# Nanobody Changes Against a DUF3788 Family Protein: A Design Review

The target is a DUF3788 family protein from Rhodospirillales; the sequence shown may be one domain of it.

Target sequence: MALFSSADDKNESAAAPVDPAWVRSAKGHFNRLIYLEPDEIGLSGQGGVYVIWHKGVRPQWLYAGSTGDLGRTLVQALDNEDIYSYEPRGGLWCTWSFIRPEYRDGAVLYLRRLLKTVIPPHPGDEIDENKVQPVPVLPPG

Starting nanobody, numbered sequentially along the chain shown: DVQLVESGGGLVQPGGSLRLSCAASESGYVSGIMAWYRQGPGEQRELVAVILSSGGIVYADSVKGRFTISRDNAKNMVYLLMSNLRPEDTAVYYCNRIGRSPWGQGTQVTVSS

Predicted structure:
């Protein structure tokens, strides 16, 4: 019976992407990177996974990474010219999730593959794909 | 904590010029990303200009060709040179490192005949 085929495998259902509860503004929108005020929203010293993209006619996922300090990291990302150069193309947007440290590399690996982020990992932000198991998470949006 | 003090505002006629200054209390502070913002009466604060650590510069469309952001790391200062001023440029102007609080008091610019 198709209702009980291997496509409905319990292992695949158990591996279904988890909703990481991507942060949105009070109005339910994702945040503009350039207007982000990390100190005002309590991001300094908070770890997690983050995603940056640009909107416009041809939107692109730009970067996904993890950090022990989202506030410092998102300000540093804005100062990265490879990322900032996309601001004129429809604006830079961001979100984050307070994913626990043990799942961050797996989530970032999964997201980089799923979203096909166009900016390569910064030095020291590479993930060894032979050692890290992907952690399926729902993408922003 | 760092303090940012804006100055150089005033009353000016349309078509006039002003140079705003921003003094930072910590040495080396202005070598990072810095920005000018403005806020008109009852308006949201809006970005005017950004200068990156690399020296790259981006302007809001409303001020392109009229305003120039610059800095002097040795004096720990950021500047906004405003030319060909218009009534819609009337606002309180603030400098800030993007993502940092608290904001300074700002400096009032009023463009009126």
């Amino acid at each position: 019976m198709a209702l009980f085929s291997s496509a409905d495998d319990k292992n695949e259902s158990a591996a279904a992407p988890v909703d990481p509860a991507w942060v949105r503004s009070a109005k339910g929108h994702f945040n503009r990177l350039i207007y982000l005020e990390p100190d005002e929203i309590g991001l300094s010293g908070q770890g997690g996974v983050y995603v940056i993209w640009h909107k416009g006619v041809r939107p692109q996922w730009l970067y996904a990474g993890s950090t022990g300090d989202l506030g410092r990291t998102l300000v540093q990302a804005l100062d990265n010219e490879d990322i900032y150069s996309y601001e004129p193309r429809g604006g830079l947007w961001c979100t984050w999730s307070f994913i626990r440290p043990e799942y961050r590399d797996g989530a970032v690996l999964y997201l980089r593959r799923l979203l096909k982020t166009v900016i390569p990992p910064h030095p020291g932000d590479e993930i060894d794909e032979n050692k890290v198991q992907p952690v399926p998470v729902l993408p922003p949006g | 904590d760092v303090q940012l003090v804006e100055s150089g505002g005033g009353l000016v006629q349309p078509g006039g010029s002003l140079r705003l200054s921003c003094a930072a209390s910590e040495s080396g502070y202005v070598s990072g990303i810095m920005a000018w913002y403005r806020q008109g009466p009852g308006e949201q604060r809006e970005l005017v200009a950004v200068i990156l650590s690399s020296g790259g510069i981006v302007y809001a469309d409303s001020v392109k060709g009229r305003f120039t952001i610059s800095r002097d790391n040795a004096k720990n200062m950021v500047y906004l040179l405003m030319s060909n001023l218009r009534p819609e440029d009337t606002a309180v102007y603030y400098c800030n490192r993007i993502g940092r609080s608290p904001w300074g008091q700002g400096t009032q610019v009023t463009v009126s005949s």

Every structure and every binding outcome described here is computed from models of the target and binder together, and none has been measured.

## 1. S53G

The first mutant makes one change in CDR2 of the starting nanobody, which serves as the parent. S53 sits opposite the target's D79 and hydrogen-bonds to it twice over, once through its backbone and once through its side chain. S53G removes that side chain and leaves only the backbone.

The result is a predicted loss, plain rather than large, so the parent stays as it is. The model gives no dependable placement for G53, so its new contacts can't be read. A likely reason is that glycine has no side chain with which to keep the second hydrogen bond to D79.

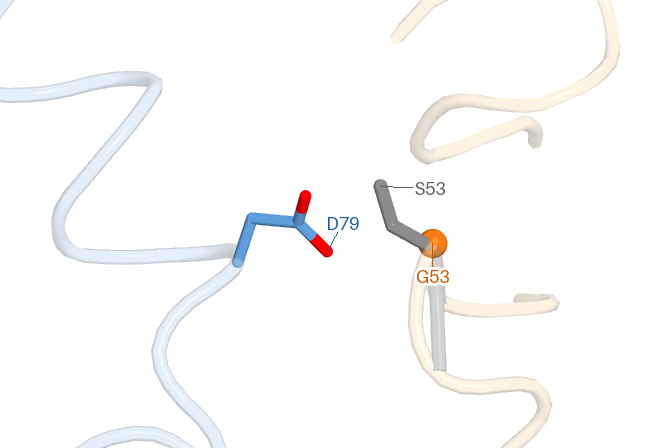
Close-up of S53G beside the target's D79, with the mutant laid onto the parent's pose; the old side chain is gray, the new one orange and the target's residues blue. In every panel, a dashed line is a polar contact in that particular model; some don't hold up in repeat predictions, and the text doesn't count them.

## 2. S53F, S54Y

Two neighboring CDR2 serines change together, again on the starting nanobody. S53 holds the target's D79 through backbone and side chain, while S54 hydrogen-bonds to the target's E81. S53F and S54Y put two bulky aromatic rings where two small polar groups were.

This mutant shows a large predicted loss and is not carried forward. Neither F53 nor Y54 has a position the model can vouch for. Phenylalanine's side chain can't hydrogen-bond, so the side-chain link to D79 is probably given up. Because the changes come as a pair, the loss can't be divided between them.

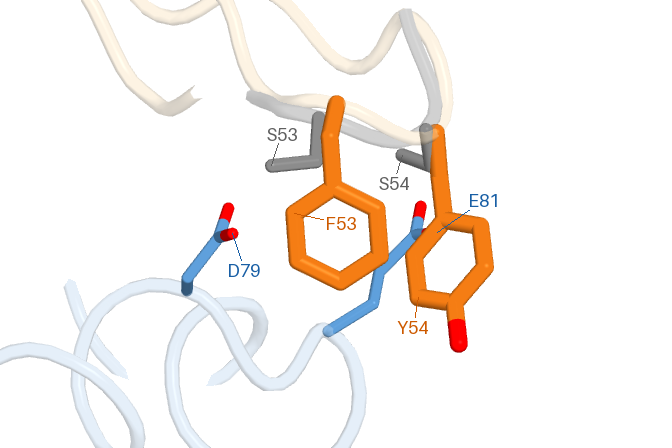
Close-up of S53F and S54Y near the target's D79 and E81, with the mutant laid onto the parent's pose.

## 3. S53N, I98A

The parent is still the starting nanobody. One change is in CDR2, where S53 makes its two hydrogen bonds to the target's D79. The other is in CDR3, where I98 rests against the target's I34. S53N keeps a polar side chain but makes it larger; I98A trims a greasy side chain down to a single methyl group.

Together they bring a plain predicted loss, and the parent is kept. The new residues are not placed reliably, so the model offers no contacts to compare. The smaller alanine probably covers less of I34 than isoleucine does, though how much of the loss belongs to S53N remains open.

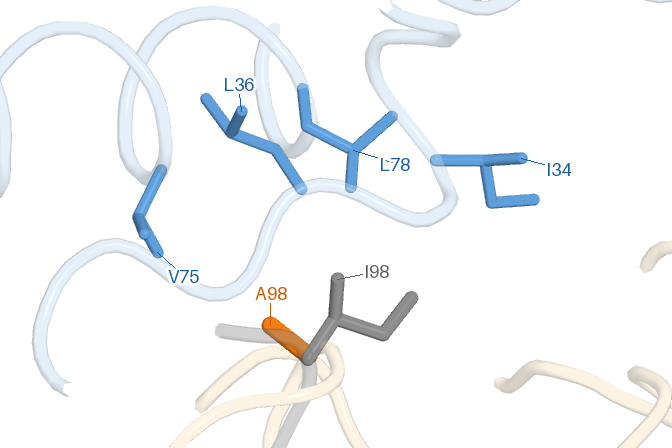
Close-up of I98A near the target's I34, L36, V75 and L78, with the mutant laid onto the parent's pose.

## 4. S101K

This change falls near the end of CDR3. In the parent, S101 hydrogen-bonds to the target's E40, with the acidic D39 right beside it in the sequence. S101K replaces a short polar side chain with a long, positively charged one.

On paper, a positive charge near two acids looks attractive. The computed outcome is nevertheless a plain loss, and the starting nanobody remains the parent. K101 has no trustworthy pose here, so the contacts don't explain the result. Opposite charges nearby are not enough on their own to predict a gain.

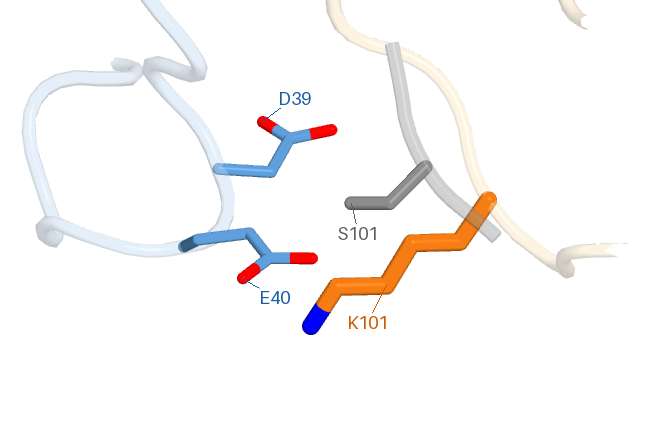
Close-up of S101K near the target's D39 and E40.

## 5. S53G, G56Y

S53G returns, this time with a second CDR2 change. As before, S53 gives up a side chain that hydrogen-bonds to the target's D79. G56 has no steady contact with the target in the parent, and G56Y gives it a large aromatic side chain.

The pair yields a predicted gain of plain size and becomes the new parent. Y56 now lies against the target's E87 and P88, while G53 makes only slight contact with Y84. Elsewhere, L52 reaches E87, R97 forms a salt bridge with D79, and R100 packs against V75; the S101 hydrogen bond to E40 is lost. Since S53G alone is a predicted loss, the improvement probably depends on Y56, whose broad ring adds contact where glycine had none.

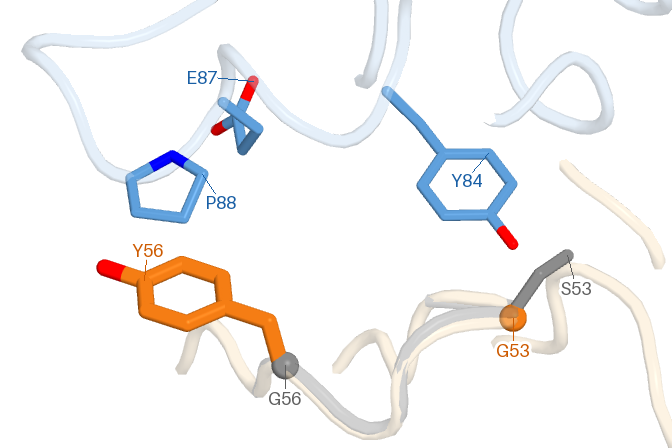
Close-up of S53G and G56Y near the target's Y84, E87 and P88, with the old binder laid onto the new pose.

## 6. S54W, Y56L

The parent now carries G53 and Y56. In it, S54 makes only marginal contact with the target's Y84, and Y56 covers E87 and P88. S54W adds a very large aromatic side chain at the first position, while Y56L swaps an aromatic side chain for a smaller aliphatic one at the second.

The model predicts a large loss, and the parent stands. It doesn't settle where W54 or L56 would go, so there is no new interface to describe. Leucine is greasy but lacks tyrosine's ring and hydroxyl, which may leave E87 and P88 less well served. The bulk of W54 could matter as well, and this mutant can't separate the two.

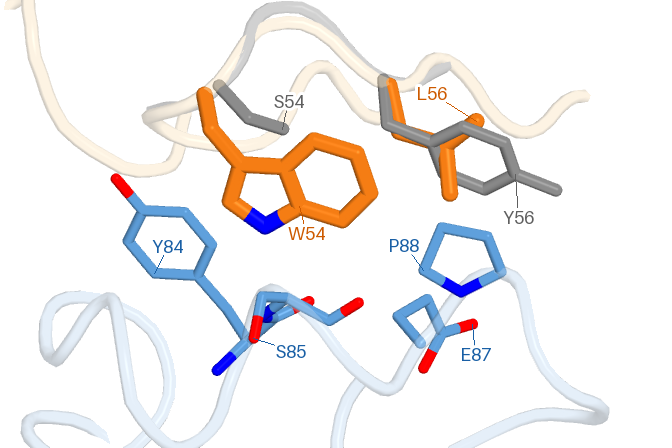
Close-up of S54W and Y56L near the target's Y84, S85, E87 and P88, with the mutant laid onto the parent's pose.

## 7. Y56N

Here position 56 changes alone. Y56, in CDR2, packs against the target's E87 and P88. Y56N keeps some polarity but removes the aromatic ring and much of the size.

The predicted loss is large, and the change is dropped. N56 has no position that can be relied on. With nothing else altered, the loss belongs to this substitution: asparagine is probably too small and too polar to replace the tyrosine's packing on P88 and E87.

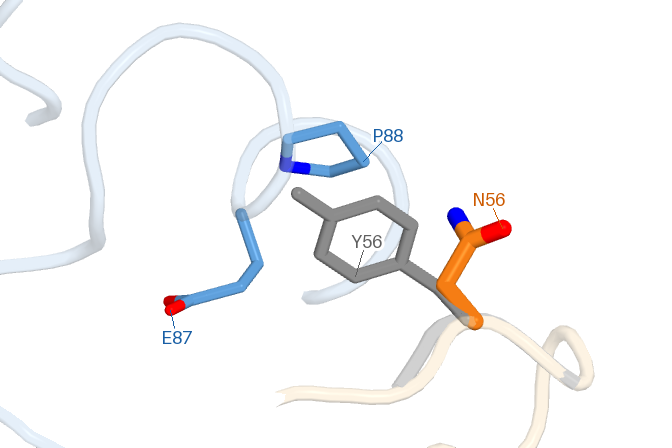
Close-up of Y56N near the target's E87 and P88, with the mutant laid onto the parent's pose.

## 8. V58R

V58 lies at the far end of CDR2, and in the parent its small greasy side chain packs against the target's I34. V58R puts a long, positively charged side chain there instead. The acidic E87 is in the neighborhood, so a new charge pairing is conceivable.

The outcome is a large predicted loss, leaving the parent unchanged. The model finds no convincing placement for R58, and so no sign of such a pairing. The likely reason is a mismatch in character: a bulky charged group is a poor substitute for valine against the greasy I34.

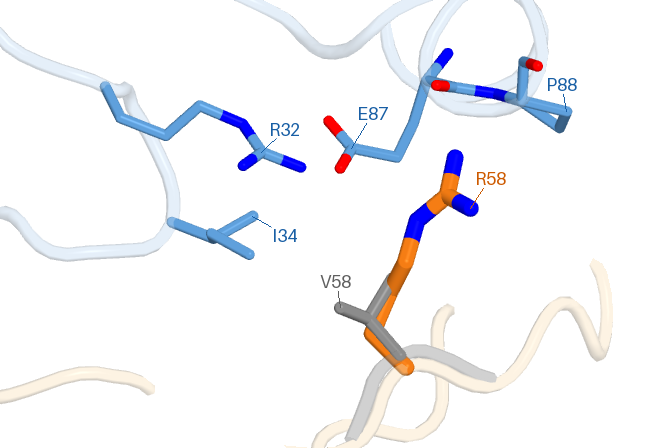
Close-up of V58R near the target's R32, I34, E87 and P88, with the mutant laid onto the parent's pose.

## 9. R97W, I98T

Two adjacent CDR3 residues change. In the parent, R97 forms a salt bridge with the target's D79, and I98 packs against L78. R97W exchanges the positive charge for a large neutral ring; I98T exchanges a greasy side chain for a smaller, more polar one.

A large loss is predicted, and neither change is kept. Both new residues lack a dependable pose. Tryptophan carries no charge to pair with D79, and threonine is less suited than isoleucine to a greasy neighbor such as L78. Either effect could contribute, but the pair doesn't show which weighs more.

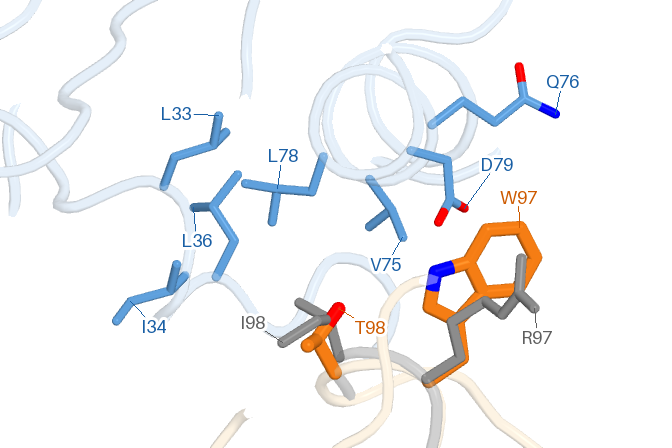
Close-up of R97W and I98T near the target's I34, L78 and D79, with the mutant laid onto the parent's pose.

## 10. L52F

L52 sits in CDR2, and in the parent it packs against the target's E87. L52F keeps the side chain greasy but makes it larger and aromatic.

This single change brings a large predicted gain and gives a new parent. F52 touches four target residues, I34, L78, Y84 and E87, where leucine touched one. I33 now also packs against D79, and the backbone of S54 hydrogen-bonds to Y84. The larger aromatic side chain probably fills more of the space between the target's greasy and aromatic residues.

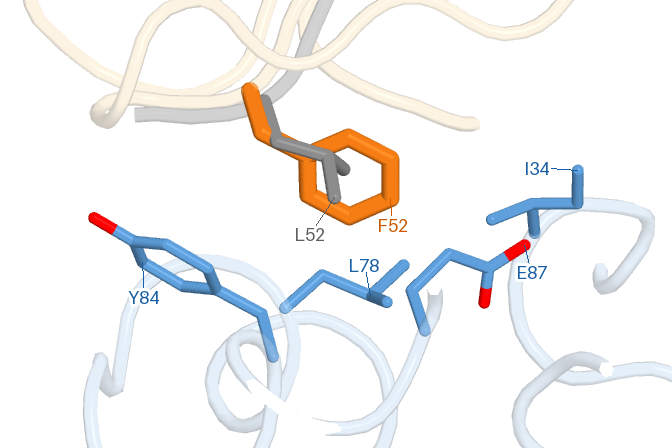
Close-up of L52F among the target's I34, L78, Y84 and E87.

## 11. Y56R, G99R

The parent now has F52, G53 and Y56. Y56 still packs against the target's E87 and P88, while G99, in CDR3, makes only passing contact with L36, E37 and P38. Y56R and G99R each introduce a long, positively charged side chain, and both E87 and E37 are acidic.

Despite those acids, the mutant is a large predicted loss and the parent is retained. Neither arginine is placed with any confidence. Arginine lacks tyrosine's aromatic ring, which may count against it beside P88. What G99R contributes can't be told from this pair.

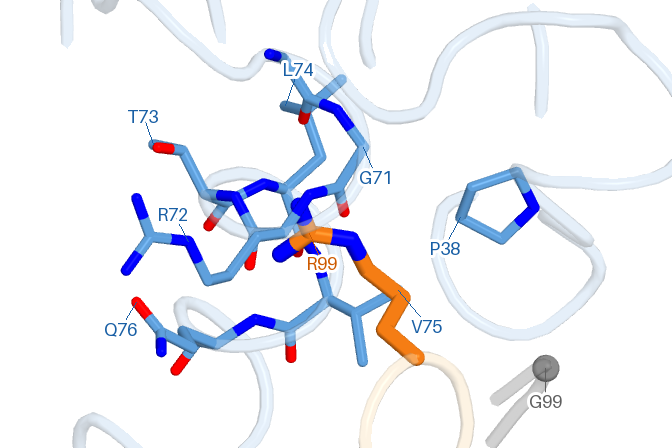
Close-up of G99R near the target's P38, L70 and V75, with the mutant laid onto the parent's pose.

## 12. S54G, S101R

One change is in CDR2 and one in CDR3. In the parent, S54 packs on the target's Y84 and hydrogen-bonds to it through its backbone, while S101 hydrogen-bonds to D39. S54G strips away a side chain; S101R adds a long one with a positive charge.

The two together give a plain predicted gain, and both are carried forward. G54 keeps the backbone hydrogen bond to Y84, which needs no side chain. R101 packs against D39 and forms a salt bridge with it, an exchange of a neutral partner for an oppositely charged one. That new pairing is a plausible source of the gain, but the changes were not tested apart.

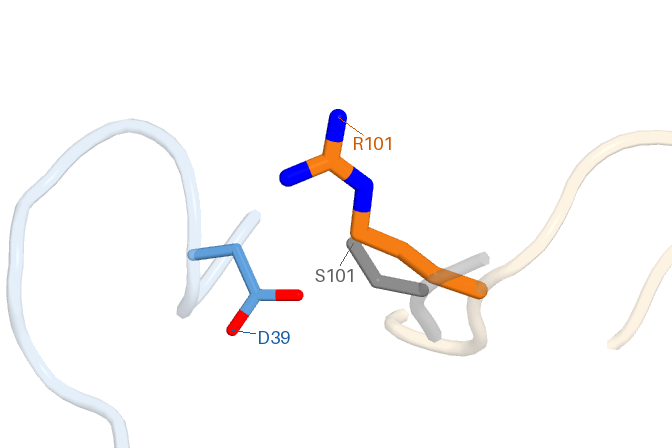
Close-up of S101R beside the target's D39.

## 13. Y56R

With G54 and R101 now in the parent, position 56 changes by itself. Y56 continues to cover the target's E87 and P88. Y56R trades the aromatic ring for a flexible, positively charged side chain next to the acidic E87.

The prediction is a large loss, so Y56 remains. R56 has no well-supported pose. Here the loss can be assigned to this one substitution: a possible attraction to E87 evidently doesn't make up for tyrosine, probably because its aromatic packing is gone.

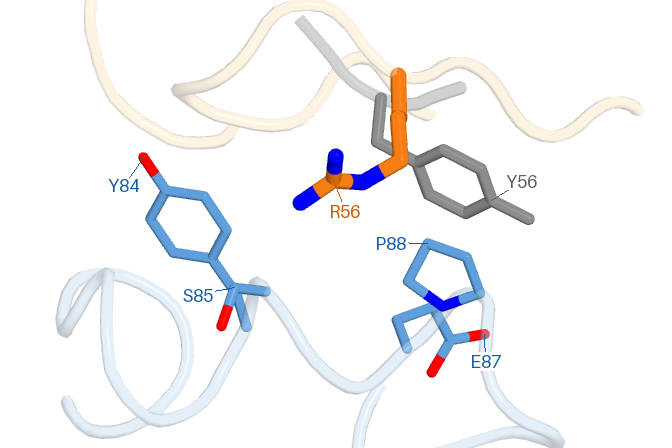
Close-up of Y56R near the target's Y84, S85, E87 and P88.

## 14. F52Y, R97Q

This mutant pairs a CDR2 change with a CDR3 change. F52 packs on the target's I34, L78, Y84 and E87, and R97 holds D79 in a salt bridge. F52Y adds only a hydroxyl to the ring; R97Q keeps a polar side chain but removes its charge.

The predicted loss is large, and the parent is unchanged. Y52 still packs on L78, Y84 and E87 and gains a hydrogen bond to E87, but it no longer packs on I34. Q97 has no steady contact with the target, and R101 stops packing on D39. The missing charge opposite D79 is a likely contributor, though F52Y can't be cleared.

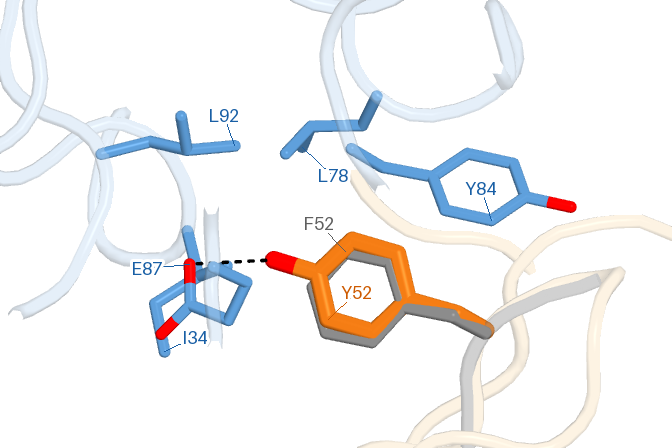
Close-up of F52Y near the target's I34, L78, Y84, E87 and L92.

## 15. R101K

R101, in CDR3, packs against the target's D39 and forms a salt bridge with it. R101K preserves the positive charge while changing the group that carries it.

The model predicts essentially no change, neither gain nor loss, and the parent keeps its arginine. K101 makes the same packing contact and the same salt bridge with D39. In this parent, the positive charge probably matters more than which of the two residues supplies it.

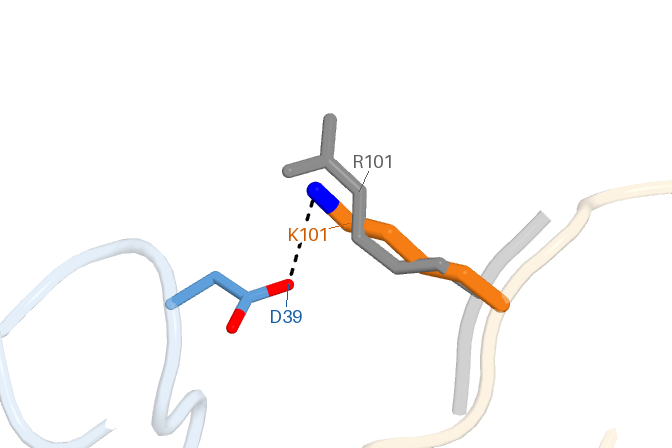
Close-up of R101K beside the target's D39.

## 16. Y56W, I98L

Both changes are conservative in character. Y56 packs on the target's E87 and P88, and I98 packs on I34 and L78. Y56W replaces one aromatic side chain with a larger one; I98L replaces one greasy side chain with another of the same size but different shape.

Even so, the result is a plain predicted loss, and the parent stands. W56 and L98 touch the same target residues as before. The differences lie elsewhere: I33 no longer packs on D79, and R101 exchanges its salt bridge with D39 for one with E40, adding a backbone hydrogen bond to D39. Y37 also gains contact with E37. These shifts don't clearly explain the loss, nor which change drives it.

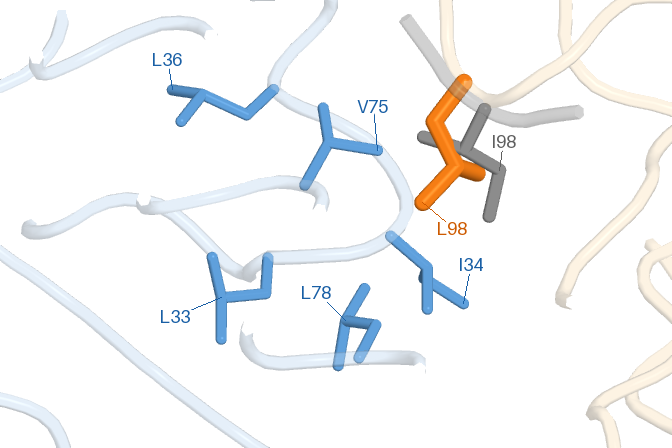
Close-up of I98L near the target's I34, L36, V75 and L78.

## 17. G54F, Y56V

Two CDR2 positions change together. G54 hydrogen-bonds to the target's Y84 through its backbone, and Y56 packs on E87 and P88. G54F adds a large ring where there was no side chain, and Y56V replaces a large ring with a small aliphatic group.

The mutant shows a large predicted loss and is set aside. Neither F54 nor V56 is positioned reliably. Valine is much smaller than tyrosine and probably covers less of E87 and P88; the part played by F54 is unresolved.

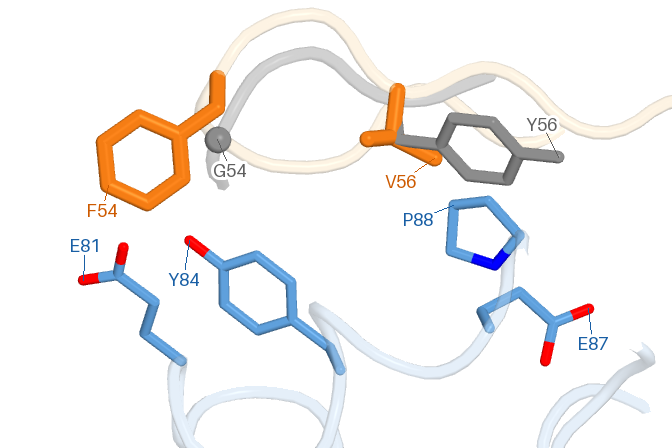
Close-up of G54F and Y56V near the target's E81, Y84, E87 and P88.

## The best design

The best design is the parent that came out of the twelfth mutant. It differs from the starting nanobody by L52F, S53G, S54G, G56Y and S101R, and its overall predicted gain over the start is large.

Final sequence: DVQLVESGGGLVQPGGSLRLSCAASESGYVSGIMAWYRQGPGEQRELVAVIFGGGYIVYADSVKGRFTISRDNAKNMVYLLMSNLRPEDTAVYYCNRIGRRPWGQGTQVTVSS

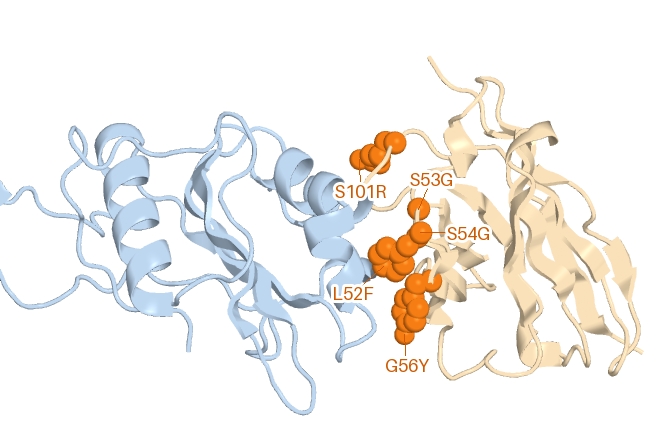
The whole final complex, with the target in pale blue, the binder in pale orange and the side chains that differ from the start as orange spheres.

## What this target wants from a binder

The predictions favor a greasy and aromatic center with charged contacts around it. At position 52, a large aromatic side chain suits the target's I34, L78, Y84 and E87; phenylalanine clearly beats leucine, while tyrosine was tried only alongside the loss of R97. Next to it, Y56 covers E87 and P88. Asparagine and arginine each bring a large predicted loss there on their own, and leucine, valine and tryptophan appear only in losing pairs, so tyrosine is the safest choice.

V58 and I98 favor compact greasy side chains against I34, with I98 also reaching L78. Arginine at 58 is a large predicted loss. Every replacement at 98 came with another change, so the case for isoleucine is suggestive, not proven.

Charge helps where it meets an acid in a settled interface. R97 pairs with D79, though both of its replacements were tested in pairs. At 101, arginine and lysine perform alike against D39 in the later parent, yet lysine is a predicted loss in the starting one, so context matters.

Small residues fit at 53 and 54. G53 is a loss alone but sits in the improved design alongside Y56, and G54 keeps its backbone bond to Y84. Bulky aromatics at 54 appear only in pairs with large predicted losses, which makes them a risk, not a settled failure. What the predictions advise against most firmly is giving up the ring at 56 or placing a charge at 58.